Our target was uS7B, a protein of the small ribosomal subunit of Aquifex aeolicus. The site was a patch of helices and loops, where many charged side chains surrounded a few hydrophobic ones.

The target sequence was: MPRKGPVPPREIPPDPKYGDVLVQKLINKVMKDGKKSVAEWIVYTALEEAAKEVNMHPVELLHKVIEKLKPEWEVRPRRVGGATYQVPIEVPERRQISLAIKWLVQAARERPRGRGQYTMIERLKAELLDALNERGGAYKKKEETHRMAHANMVFSHFRW

We started from this 63-residue minibinder: DIEEEIRSLRADIYVLKQYKRNGSAYSKKELRQKKKVLRKKIKKLEGEEGVKELIEEIKELMQ

Predicted structure:
Amino acid sequence: MPRKGPVPPREIPPDPKYGDVLVQKLINKVMKDGKKSVAEWIVYTALEEAAKEVNMHPVELLHKVIEKLKPEWEVRPRRVGGATYQVPIEVPERRQISLAIKWLVQAARERPRGRGQYTMIERLKAELLDALNERGGAYKKKEETHRMAHANMVFSHFRW
Amino acid sequence: DIEEEIRSLRADIYVLKQYKRNGSAYSKKELRQKKKVLRKKIKKLEGEEGVKELIEEIKELMQ
């Protein structure tokens, strides 16, 4: 296997604690610099604290949050007759999950620093609870994505 | 302790329903790995009173 060549596609094993692929995808998205143990600690602690607050199983909580964050529509640029249009398209289910996880982690990282939201654990916990209640930065990104698609629905006949 | 096991098994049922509902979102291998984890879990709980119906529901969902 070349050291700097293409990395073969890897299988995503389930997480070591709950055995869930979605939890593992979240861990992978949180991970920085290959520090898997740190990412696992952050994700498990945030999920478990959020789940305790709402009296829910941690894996159930994550799946419910992802269901609220998954976008059904997005826009993509398409060139037609020398002009570029933002064309609404339906999002494939696999991409829906990837976007939801991306937005969850990104929104947690972008939360303003303040009391009770200094660590990544605190920020991810806060974002999970906000998303569950249809609030927060990740949910706002999902809504903005849908609003952009809706605003450009007149171009839907350019879909491919 | 039994209450926690019931909660955990109910969460497993919810999660399996999500895997079936969103079947094109997960690879065949990811689904097999989830089923493998659940088979191991319910094998350890077989025979335990109070969870038999939940275990049977999980088995049906994994078919």

The binder's first helix lay along target residues Val59, Glu60, His63 and Glu67, its turn passed the target's Glu93, and its second helix faced the target's stretch from Glu11 to Val21. Every structure and binding effect here, however plausible, was computed rather than measured. Each design was made from the best so far, the incumbent, and compared with it.

The first design put lysine in place of Arg21, asparagine in place of Ser27 and tyrosine in place of Lys29, and was predicted to weaken binding greatly. Arg21 and Ser27 had only grazed the target, whereas Lys29 had formed a salt bridge with its Glu11. Losing that charge pair may have mattered, but there was no reliable bound structure to inspect.

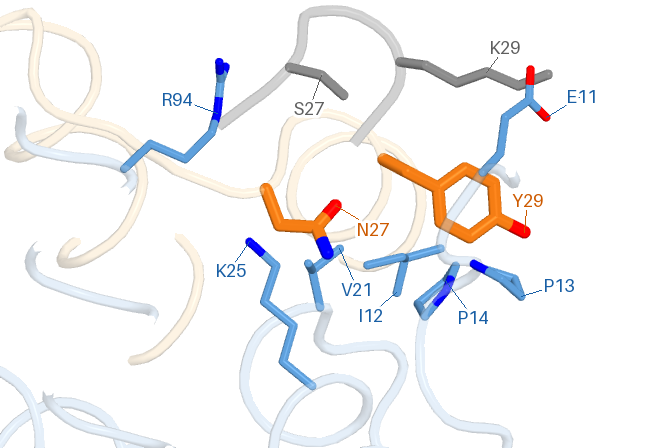
Asparagine in place of Ser27 and tyrosine in place of Lys29 are overlaid on the earlier pose, with old side chains gray, new ones orange, and target residues, including Glu11 and Arg94, blue. Here and below, any dashes link polar atoms that lie close in one sampled model; the text follows the consensus of the predictions, so the two can differ.

With arginine in place of Gln18, alanine in place of Ser27 and lysine in place of Glu30, the target was expected to be bound far worse than by the incumbent. Gln18 had rested against the target's Glu67, and Glu30 against its Val21. The variant could not be placed with confidence, so the added positive charge was only a suspect.

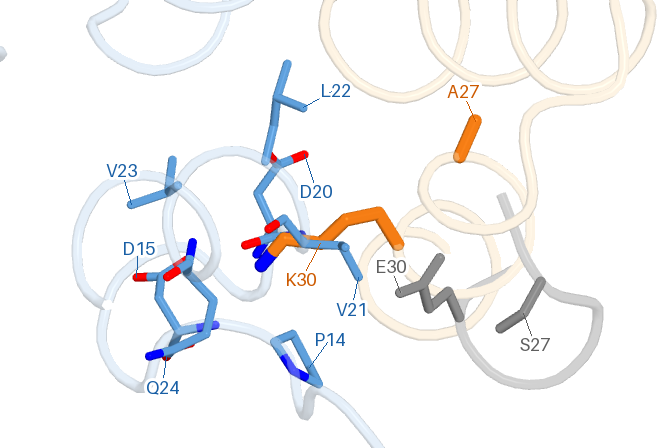
Lysine in place of Glu30 and alanine in place of Ser27 are overlaid on the earlier pose, with target Pro14, Asp20 and Val21.

Next came lysine in place of Arg21 alone, which was classed as enhancing predicted affinity. The arginine had merely brushed the target's Glu93, while the lysine made a salt bridge with its Glu67. The same charge was apparently better placed, and this design became the incumbent.

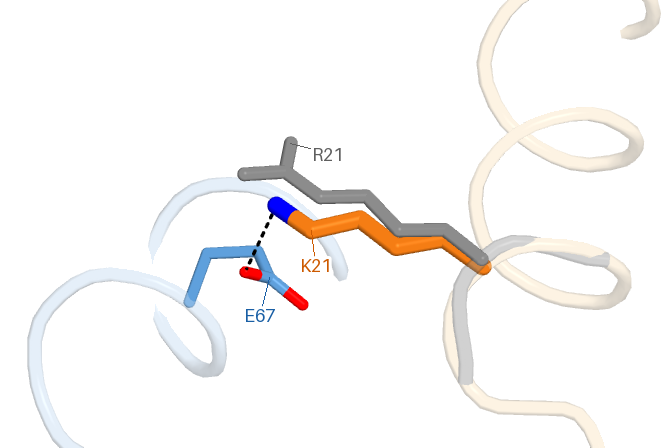
Lysine in place of Arg21 is shown with target Glu67.

In the design with arginine in place of Asn22, predicted recognition of the target was poorer. Asparagine had hydrogen-bonded to the target's Glu67 and Lys70. Arginine formed a salt bridge with Glu67 and a hydrogen bond to target His63, but brought its positive charge close to Lys70, and the binder's Ser24 lost its hydrogen bonds to target Glu93. A small neutral amide seemed better suited between opposite charges.

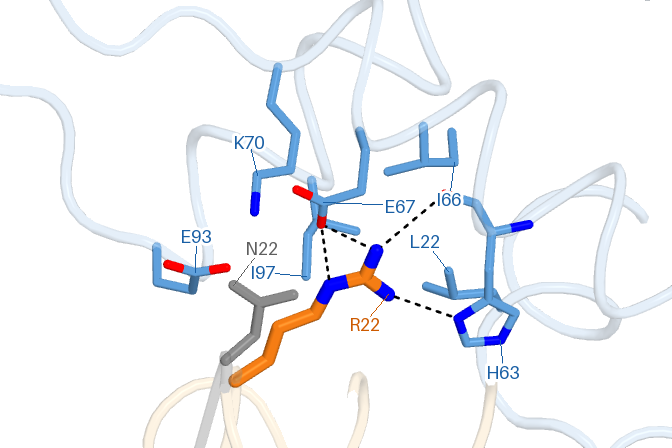
Arginine in place of Asn22 is shown with target His63, Glu67, Lys70 and Glu93.

The design with leucine in place of Glu30 was predicted to bind far less strongly. In the incumbent, this second-helix glutamate hydrogen-bonded to the backbone of target Ile12 and paired with target Arg94. Leucine could do neither, although it lay against the target's Pro14 and Val21. The binder also shifted, and its Tyr19 lost hydrogen bonds to target Asp20 and Val21.

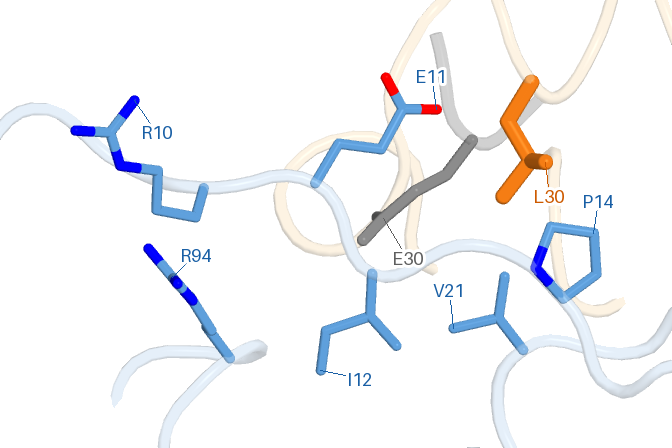
Leucine in place of Glu30 is shown with target Ile12, Pro14, Val21 and Arg94.

When tyrosine went in place of Ala11, glutamate in place of Tyr14 and threonine in place of Glu30, computed binding went down sharply. No dependable pose emerged. Threonine could not keep the salt bridge to target Arg94, and position 14 now carried an acid where tyrosine had touched target Glu60; either might have contributed.

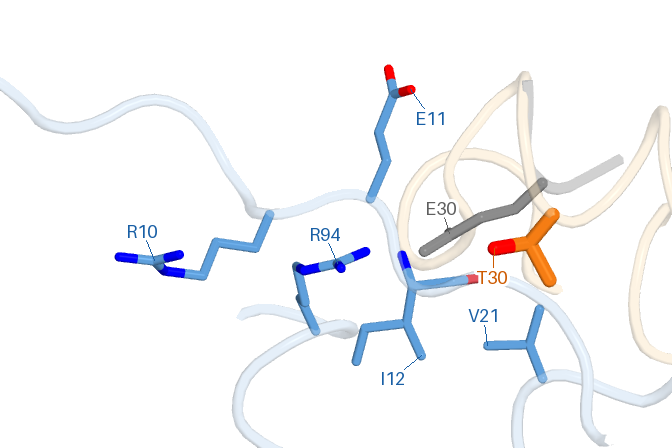
Threonine in place of Glu30 is overlaid on the earlier pose, with target Ile12, Val21 and Arg94.

Glutamine in place of Lys34 greatly improved predicted binding. This second-helix position gave up a salt bridge with target Asp20, but the amide hydrogen-bonded to the target backbone at Gly19 and Val21 and nestled against Asp20 and Val21. The binder's Tyr19 also gained a hydrogen bond to the backbone of target Leu22. A close fit to backbone was apparently worth more than the charge pair, and the mutation was carried forward with Lys21.

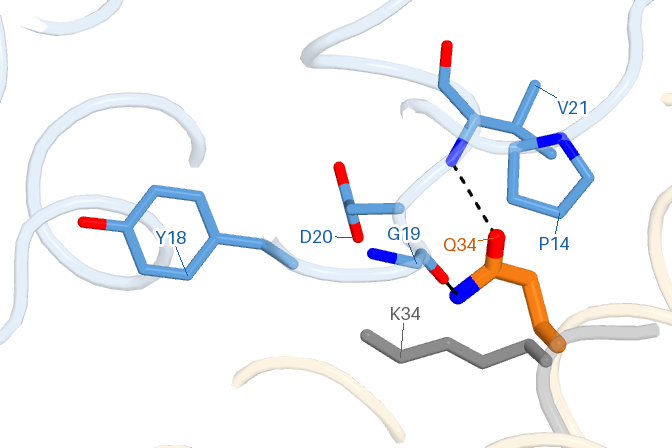
Glutamine in place of Lys34 is shown with target Gly19, Asp20 and Val21.

With valine in place of Tyr14, leucine in place of Gln18 and glutamate in place of Lys29, the target was expected to be bound far worse than by the new incumbent. Tyr14 and Gln18 had covered the target helix from Glu60 to Glu67, and Lys29 had paired with target Glu11. Reversing that charge could have caused repulsion, though no trustworthy structure was available to show it.

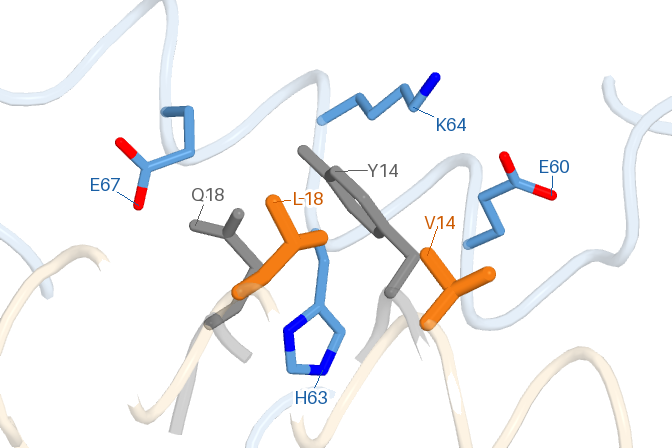
Valine in place of Tyr14 and leucine in place of Gln18 are shown with target Glu60, His63, Lys64 and Glu67.

Another design had aspartate in place of Tyr19, serine in place of Ala25 and glutamate in place of Tyr26, and was classed as strongly reducing predicted affinity. Both tyrosines had leaned on the target's Val21, with Tyr26 also reaching its Lys25 and Ile97, while Ala25 had met its Glu93 and Arg94. Acids would plausibly suit this partly hydrophobic patch poorly, but the new contacts remained uncertain.

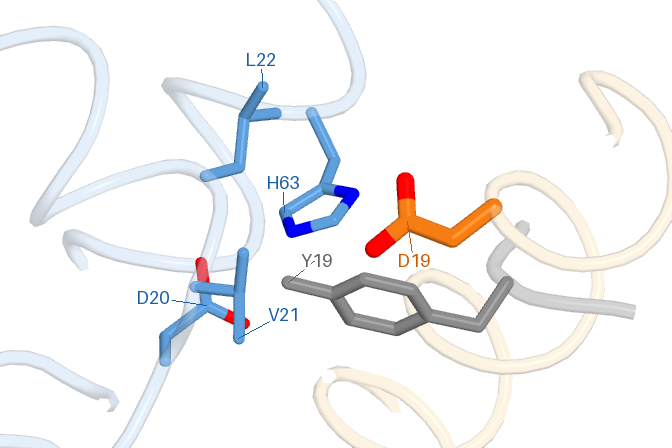
Aspartate in place of Tyr19 is overlaid on the earlier pose, with target Asp20, Val21, Leu22 and His63.

In the design with leucine in place of Gln18 alone, modelled recognition was far poorer. Leucine touched the same target residues, His63 and Glu67. Elsewhere, the binder's Ala11, Val15 and Tyr19 lost some packing, while its Glu30 gained salt bridges. These mixed changes did not readily explain so large a drop.

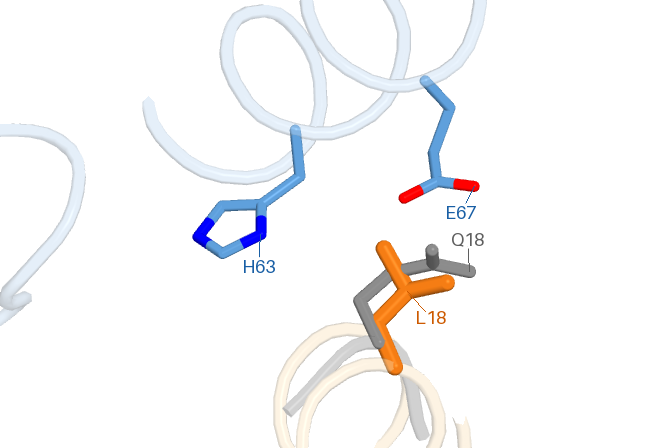
Leucine in place of Gln18 is shown with target His63 and Glu67.

The design with asparagine in place of Val15, aspartate in place of Glu30 and glycine in place of Val37 was predicted to bind much less strongly. Val15 had sat against target Val59 and His63, Glu30 against target Val21, and Val37 against target Gly19. No convincing complex resulted. Lost hydrophobic contact was one possible cause, and another was that all three replacements tend to favor helices less.

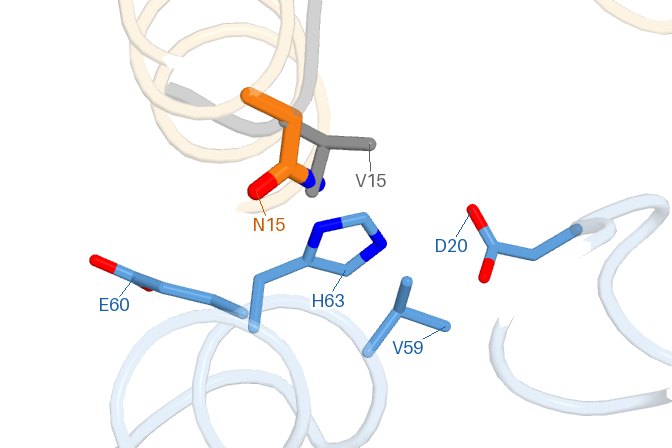
Asparagine in place of Val15 is overlaid on the earlier pose, with target Val59 and His63.

When leucine went in place of Val15, computed binding fell steeply. Valine's fit against the target's Val59 and His63 gave way to an uncertain pose. So being hydrophobic was not enough here, and perhaps the space could not take a longer side chain.

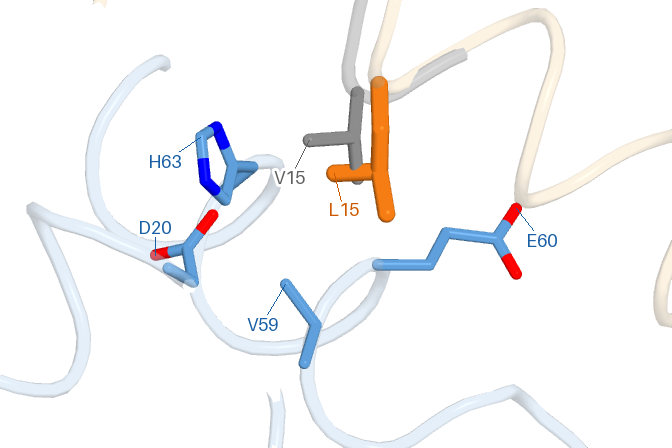
Leucine in place of Val15 is shown with target Val59, Glu60 and His63.

Serine in place of Tyr19 severely weakened predicted binding. Tyrosine had spanned the site, lying against target His63 while hydrogen-bonding to target Asp20 and the backbone of Val21 and Leu22. The variant had no well-defined placement. Serine kept a hydroxyl, but presumably lacked the reach and packing surface of the ring.

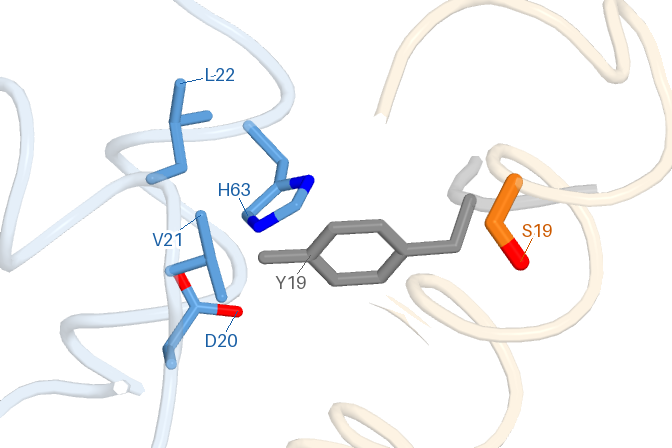
Serine in place of Tyr19 is shown with target Asp20, Val21, Leu22 and His63.

With valine in place of Tyr14, leucine in place of Gln18 and arginine in place of Gly23, the target was expected to be bound better than by the incumbent. Valine kept contact with target Glu60 but gave up His63 and Lys64, leucine kept glutamine's partners, and arginine, like glycine, hardly reached target Glu93. The binder's Val15 gained contact with Glu60, and its Glu30 paired with target Lys25 and Arg94.

Recall, though, that leucine alone had brought those same salt bridges and fared badly, as had valine and leucine together with Glu29. Arginine may have steadied the end of the first helix or added useful charge, but the contacts did not settle the matter and it was never tried alone. All three mutations were carried forward.

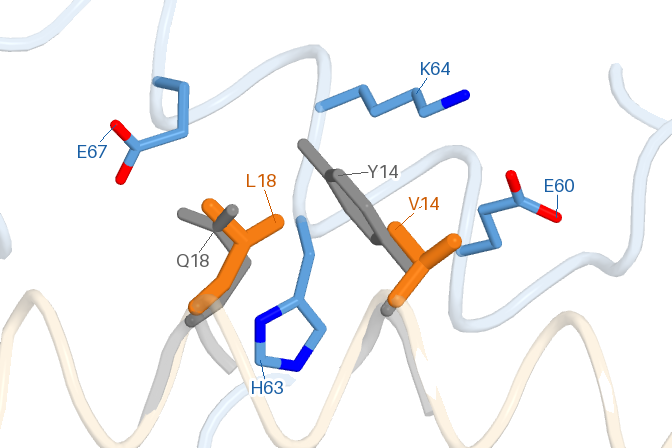
Valine in place of Tyr14 and leucine in place of Gln18 are shown beside target Glu60, His63, Lys64 and Glu67.

Alanine in place of Ser24 was classed as roughly neutral for predicted affinity. It still touched target Glu93, though the hydrogen bond from the binder's backbone was gone. That bond seemed dispensable in this setting, and the incumbent kept its serine.

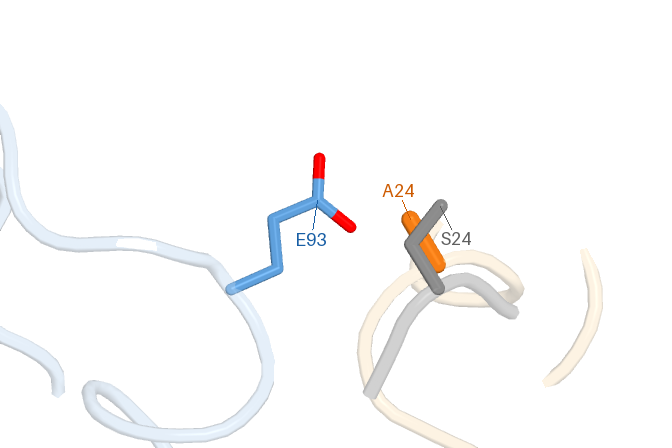
Alanine in place of Ser24 is shown with target Glu93.

In the design with histidine in place of Val14, histidine in place of Tyr19 and tryptophan in place of Tyr26, predicted recognition was much poorer. Histidine may have been too short to reproduce Tyr19's hydrogen bonds, or tryptophan too bulky beside target Val21 and Lys25. Without a credible pose, both remained guesses.

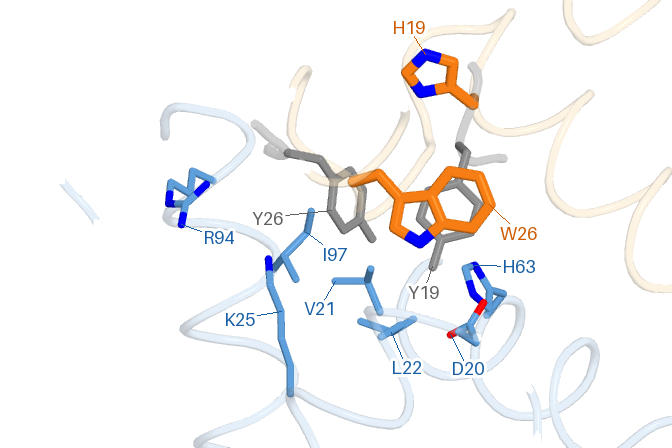
Tryptophan in place of Tyr26 and histidine in place of Tyr19 are shown with target Asp20, Val21, Lys25 and His63.

The best design overall thus carried Val14, Leu18, Lys21, Arg23 and Gln34. Its interface was confidently modelled, and it was predicted to bind far better than the start.

Its sequence was: DIEEEIRSLRADIVVLKLYKKNRSAYSKKELRQQKKVLRKKIKKLEGEEGVKELIEEIKELMQ

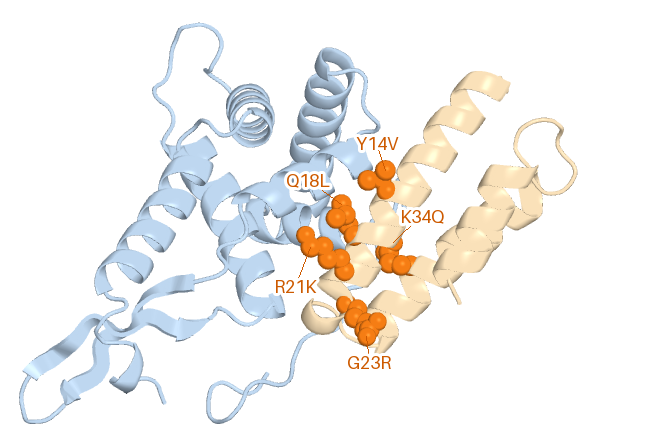
The final complex is shown with the target pale blue, the binder pale orange and the mutated side chains as orange spheres.

So what did this target want? The predictions favored polar groups that reached its backbone from Gly19 to Leu22, supplied by tyrosine at binder position 19 and glutamine at 34. They favored a compact valine at 15 against target Val59 and His63, lysine at 21 for target Glu67, a small amide at 22 between Glu67 and Lys70, and glutamate at 30 facing target Lys25 and Arg94. The binder's Tyr26 and Lys29 looked worth keeping, though they were changed only in groups, and Val14, Leu18 and Arg23 were favored only as a set. The changes the predictions argued against were a shorter side chain at 19, a longer one at 15, a positive charge at 22 and a hydrophobic replacement for the acid at 30.